# Side-chain swaps in a nanobody against DNA-deoxyinosine glycosylase

The target is DNA-deoxyinosine glycosylase: MPSVRSLPPVVDDGTRALVLGSMPGRRSLEEGRYYANPQNQFWKIVHHLYGREPAPSYRERLEFILERGIGLWDVLQECSRVGSLDSSIKGAIPNDLGAFLIRYPRVRWVFFNGAKARSAFDVRSVDPVRRSSLAFTLLPSTSSANAHMRLDEKILRWQEVRRCLDAGGTDDI

The starting nanobody, numbered sequentially along its chain: QVQLQESGGGLVQAGGSLRLSCAASGSIVSKYLSTWYRQAPGKQREWVATMSPRGNIAYASSVEGRFTLSRDNAKNTVYLQMNSLKPEDTAVYYCNLLNDDNNYWGQGTQVTVSS

All structures here are computer-generated, and every effect on binding is predicted from them rather than measured.

## 1. Ser52Arg

Ser52, in the binder's CDR2 loop, hydrogen-bonds to Glu153 on a target helix. What happens when arginine takes its place?

The modelled interaction gets weaker, and the starting sequence remains the working design. The variant has no dependable docked position, so its contacts cannot be read. A positive charge looks like a natural partner for glutamate, but arginine may simply be too long for a space that serine fits.

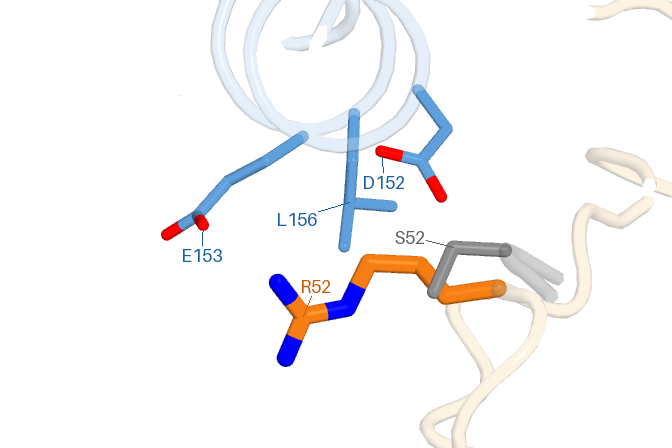
Ser52Arg beside target Asp152, Glu153 and Leu156, with the old side chain in gray, the new one in orange and the target's residues in blue. Each close-up shows one of several predicted models, with close polar atoms joined by dashes; the discussion ignores those that don't recur across predictions.

## 2. Ile57Leu

Also in CDR2, Ile57 only grazes the target's Leu156. Does the shape of this hydrophobic side chain matter?

Predicted affinity is essentially unchanged, so the working design keeps isoleucine. Leucine brushes Leu156 just as lightly, while the binder's Tyr37 loses its hydrogen bond to the backbone of target Gly51. With so little contact at position 57, moving a branch point probably has little to act on.

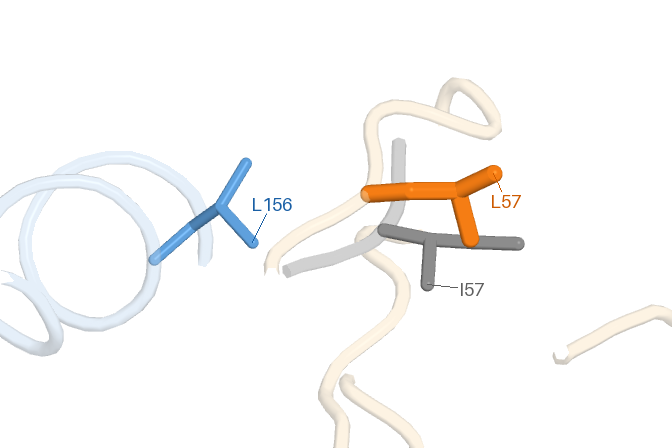
Ile57Leu near the target's Leu156.

## 3. Pro53His

Pro53 of CDR2 rests against the target's Asp152. How does histidine fare here?

The variant outperforms the starting sequence in silico and becomes the working design. His53 lies against target Arg150, Asp152 and Glu153, and hydrogen-bonds to Asp152 through both its side chain and its backbone. Proline has neither a polar side chain nor a backbone NH, so histidine is plausibly a better match for this acidic patch. The gain comes even though binder Asn56 loses its hydrogen bond to Glu153 and binder Ser61 loses contact with target Arg163.

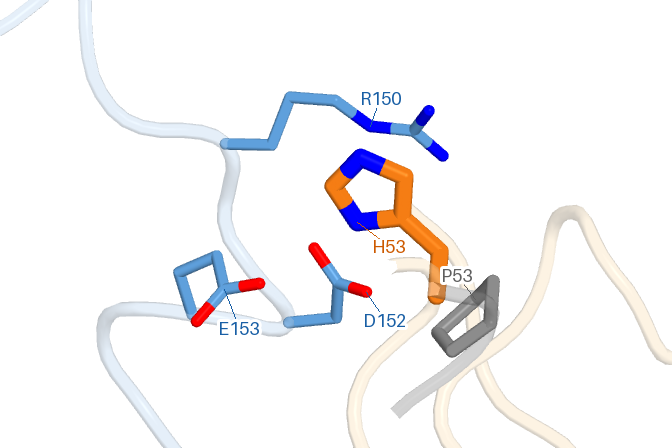
Pro53His with target Arg150, Asp152 and Glu153.

## 4. Thr50Val + Tyr59Asp + Asp100Arg

In CDR2, Thr50 sits against target Leu156 and hydrogen-bonds to Gln159, while the backbone of Tyr59 bonds to target Arg163. In CDR3, the backbone of Asp100 bonds to target Lys44. What do the three swaps do together?

Predicted affinity is far lower, no reliable complex emerges, and none of the swaps is kept. Valine removes a hydroxyl, aspartate replaces an aromatic ring with a charge, and arginine brings a positive charge near Lys44. Any of these could be costly, and this variant cannot separate them.

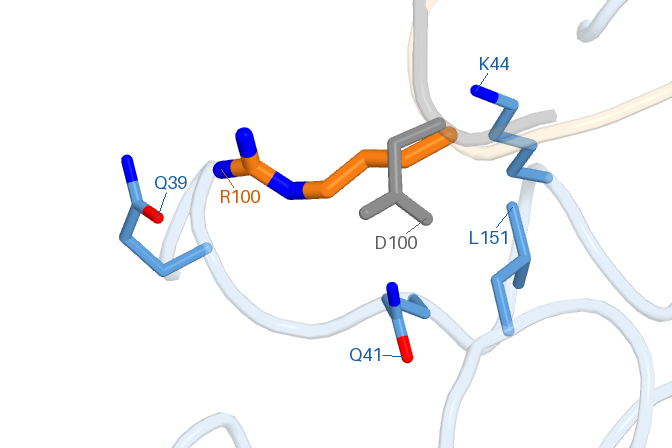
Asp100Arg, with the variant laid onto the earlier design's pose, near target Gln39, Gln41, Lys44 and Leu151.

## 5. Thr50Ala

The working design still has Thr50, touching target Leu156 and hydrogen-bonding to Gln159. What follows from trimming it to alanine?

The modelled interaction gets stronger, and Ala50 is carried forward. Alanine gives up the hydrogen bond and makes only glancing contact with Leu156. Elsewhere, binder Asn56 regains its bond to target Glu153, and binder Trp47 loses contact with Arg163. The contacts do not clearly explain the gain, though a smaller side chain may let CDR2 settle more comfortably against the helix.

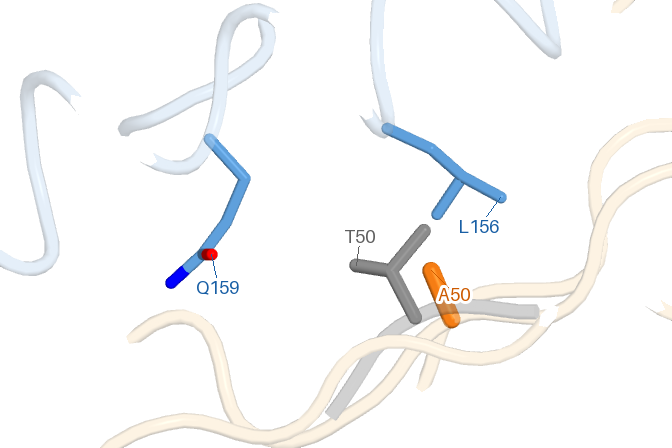
Thr50Ala next to target Leu156 and Gln159.

## 6. Leu33Val

Leu33, in CDR1, nestles against the target's Asp152 and Ile155. How does valine, one carbon smaller, compare?

It underperforms by a wide margin in silico, and the working design retains leucine. The variant cannot be placed on the target with any confidence. Valine is hydrophobic too, but it is shorter and branches closer to the backbone, so it probably fails to fill the same space.

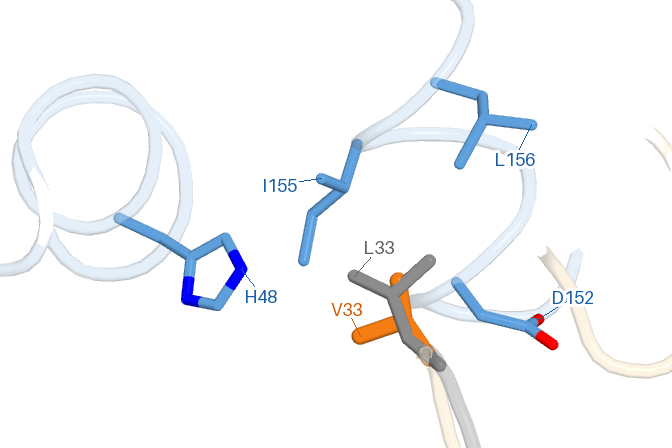
Leu33Val among target His48, Asp152, Ile155 and Leu156.

## 7. Ser52Thr + Asn56Pro + Leu98Gln

Ser52 and Asn56 of CDR2 both hydrogen-bond to target Glu153, and Leu98 of CDR3 leans on target His48. What is the effect of replacing all three?

Predicted affinity is lower, so the working design stands. The nanobody docks differently, with neither Thr52 nor Pro56 in lasting contact with the target. Gln98 now hydrogen-bonds to the backbone of target Glu31 and Gly32 and lies against Gly32. Losing the links to Glu153 along with a hydrophobic contact may unseat the original arrangement, but no single swap can be blamed.

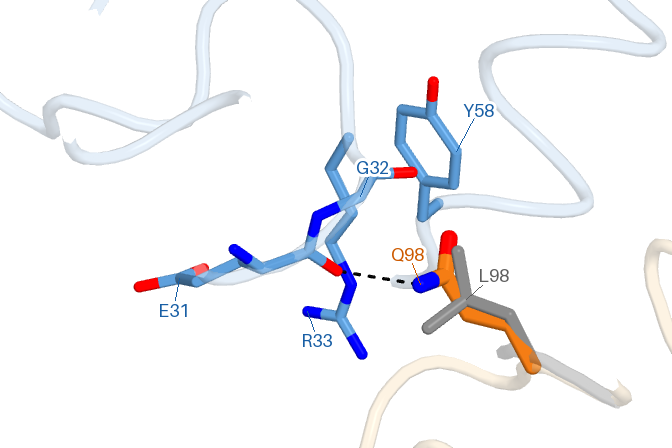
Leu98Gln, with the old binder laid onto the new pose, near target Glu31, Gly32, Arg33 and Tyr58.

## 8. Asp101Asn

Asp101 in CDR3 has no consistent contact with the target. Does removing its charge make a difference?

The modelled interaction stays about the same, and Asp101 remains. Asparagine finds no steady partner either. This side chain seems to lie outside the interface, where the choice between acid and amide matters little.

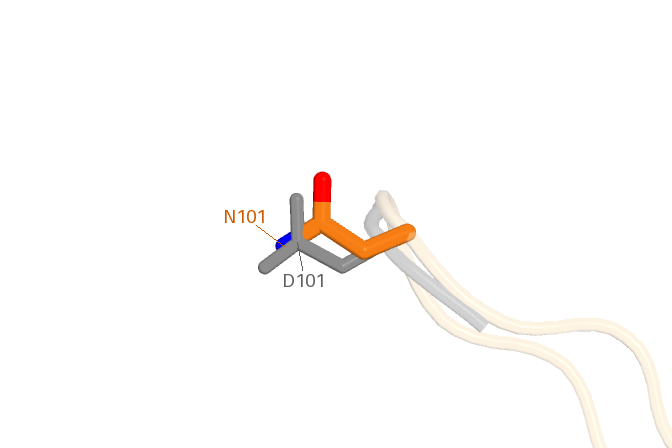
Asp101Asn, with no target residue close enough to be drawn.

## 9. Leu33Pro

Back in CDR1, Leu33 still lies against target Asp152 and Ile155. What does proline do in this spot?

Predicted affinity falls sharply, and the swap is dropped. No trustworthy binding position is found. Like valine, proline lacks leucine's reach, and its ring may also distort the backbone of the loop.

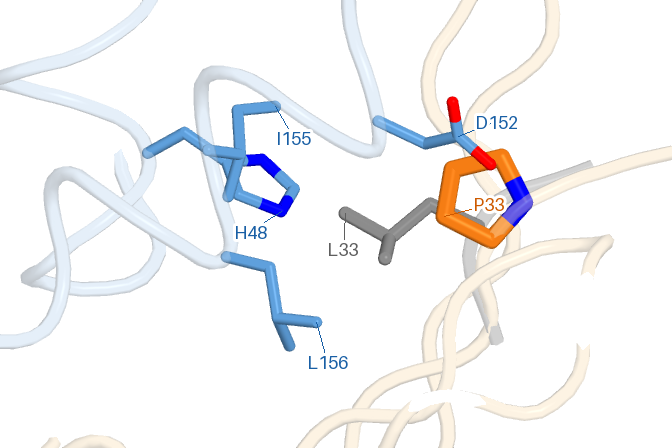
Leu33Pro with target His48, Asp152, Ile155 and Leu156.

## 10. Ser52Ala + Arg54Ser + Leu98Ile

In CDR2, Ser52 hydrogen-bonds to target Glu153 and Arg54 rests against the same residue. In CDR3, Leu98 touches target His48. How does this combination compare with the working design?

It outperforms it in silico, and all three swaps are carried forward. Ala52 fits against target Asp152 and Glu153, Ser54 hydrogen-bonds to Glu153, and Ile98 touches Ile155 as well as His48. Binder Asn96 gains a hydrogen bond to His48, while Asn56 loses its bond to Glu153.

Isoleucine may join the two target helices with a better hydrophobic fit. Serine at 54 also removes a positive charge that lay near target Arg150 in the starting design. Both are plausible contributions, but the gain belongs to the set.

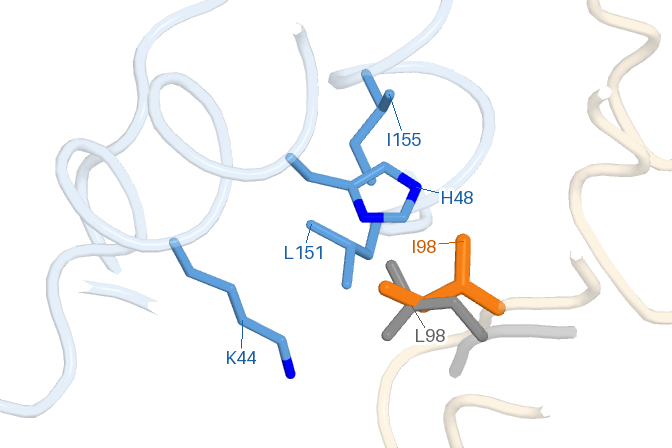
Leu98Ile among target Lys44, His48, Leu151 and Ile155.

## 11. Ala52Ser

Ala52 of CDR2 now sits against target Asp152 and Glu153. What changes if serine returns?

Predicted affinity holds about level, and the working design keeps alanine. Ser52 touches Glu153 and hydrogen-bonds to it again, with no clear benefit. Either small residue appears to serve, which suggests that the previous gain came mainly from Arg54Ser, Leu98Ile or both.

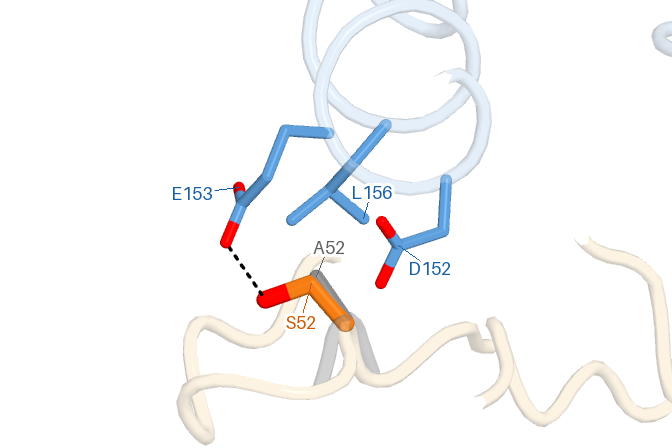
Ala52Ser beside target Asp152, Glu153 and Leu156.

## 12. Leu33Arg

In the current working design, Leu33 of CDR1 contacts target Asp152, Ile155 and Leu156. How does a long, positive side chain behave here?

The modelled interaction gets much weaker, and leucine stays. The variant has no convincing fit on the target. Although Asp152 offers an opposite charge, arginine would probably crowd the site and bury its charged tip beside the nonpolar Ile155 and Leu156.

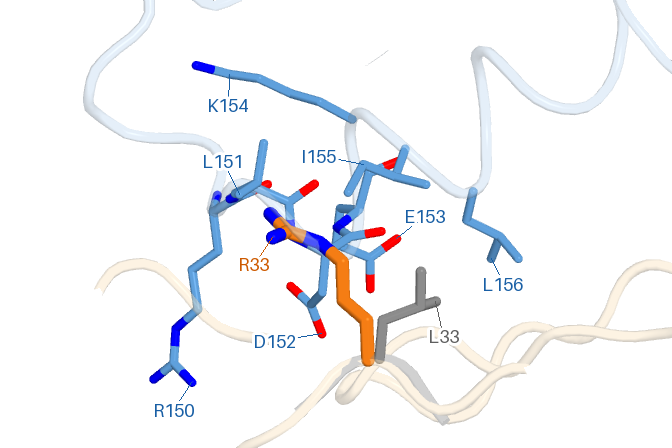
Leu33Arg, with the variant laid onto the earlier design's pose, along target residues Arg150 to Leu156.

## 13. Ala52Lys

Ala52 in CDR2 lies against the target's acidic pair, Asp152 and Glu153. What does lysine bring?

The variant underperforms severely in silico and is set aside, with its placement on the target left uncertain. This echoes Ser52Arg. Both long, positive side chains do poorly where alanine and serine are accepted, so limited room likely outweighs any attraction between charges.

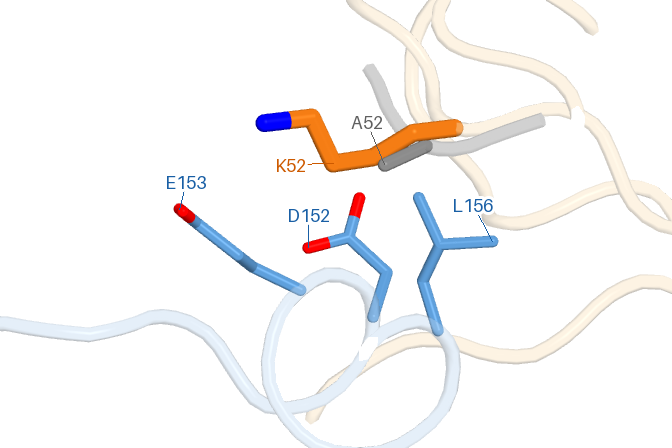
Ala52Lys near target Asp152, Glu153 and Leu156.

## 14. Leu33Thr

Leu33 of CDR1 continues to touch target Asp152, Ile155 and Leu156. What happens with the small, polar threonine?

Predicted affinity is much lower, so the working design is unchanged. Again there is no credible complex to inspect. Threonine has roughly valine's shape and adds a hydroxyl beside nonpolar neighbours. Taken together, the valine, proline, arginine and threonine variants suggest that this site needs both leucine's size and its hydrophobicity.

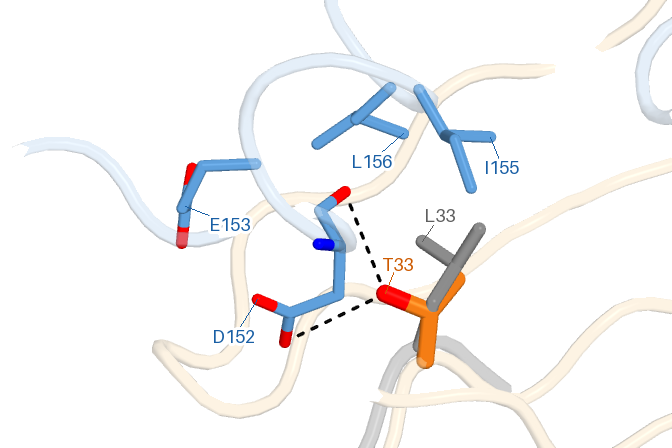
Leu33Thr with target Asp152, Glu153, Ile155 and Leu156.

## 15. Thr35Ser

Thr35, in CDR1, makes no sustained contact with the target. Does removing its methyl group have an effect?

The modelled interaction gets stronger, and this variant becomes the working design. Ser35 has no steady target contact either. Elsewhere, binder Tyr37 loses a hydrogen bond to target His48, binder Trp47 loses one to Gln159, and binder Glu46 comes close to the like-charged Asp166. These changes do not explain the gain, which may reflect a subtle adjustment within the nanobody.

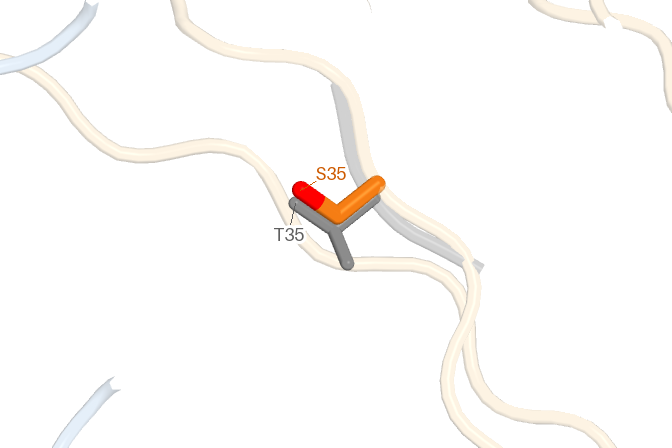
Thr35Ser, with no target residue near enough to be drawn.

## What this target wants from a binder

The best design combines Thr35Ser + Thr50Ala + Ser52Ala + Pro53His + Arg54Ser + Leu98Ile. Its predicted affinity is far higher than that of the starting nanobody, and its interface is modelled with confidence.

Its sequence is: QVQLQESGGGLVQAGGSLRLSCAASGSIVSKYLSSWYRQAPGKQREWVAAMAHSGNIAYASSVEGRFTLSRDNAKNTVYLQMNSLKPEDTAVYYCNLINDDNNYWGQGTQVTVSS

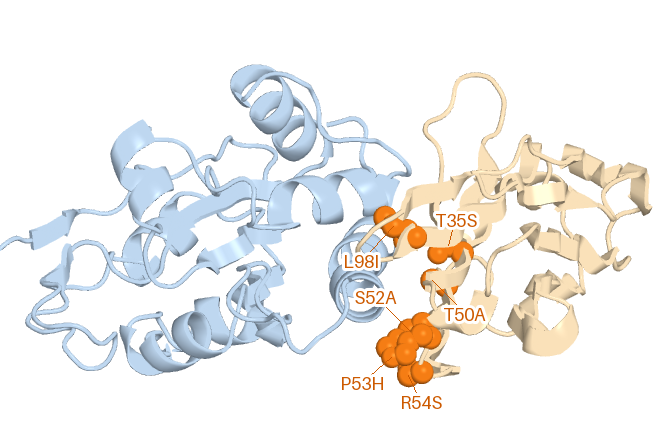
The whole final complex, with the target in pale blue, the binder in pale orange and the side chains that differ from the start as orange spheres.

The predictions favor hydrophobic contact with the target helix carrying Ile155 and Leu156. Binder position 33 is the most clearly demanding, and leucine is the only residue tried there that holds the modelled complex together. Ile98 covers neighbouring target His48, Leu151 and Ile155, though its benefit was never tested alone.

At the acidic end of that helix, the predictions favor histidine at binder position 53 to hydrogen-bond with Asp152, and a small alanine or serine at 52. Ser54 supplies a hydrogen bond to Glu153. Smaller side chains are also preferred at binder positions 50 and 35, for less obvious reasons, while the conservative swaps at 57 and 101 make little difference.

Unchanged residues complete the modelled interface. In the framework, Tyr37 and Trp105 rest on target Gly51, Trp47 rests on Gln159, and Glu64 forms a salt bridge with Arg163. In CDR3, Asn96 hydrogen-bonds to target His48, Asp100 to Gln41 and Asn103 to Glu53.

The predictions argue against shortening Leu33 or making it polar, and against placing long, positive side chains at 33 or 52 merely because acidic residues are nearby. On this surface, fit appears to matter more than charge pairing.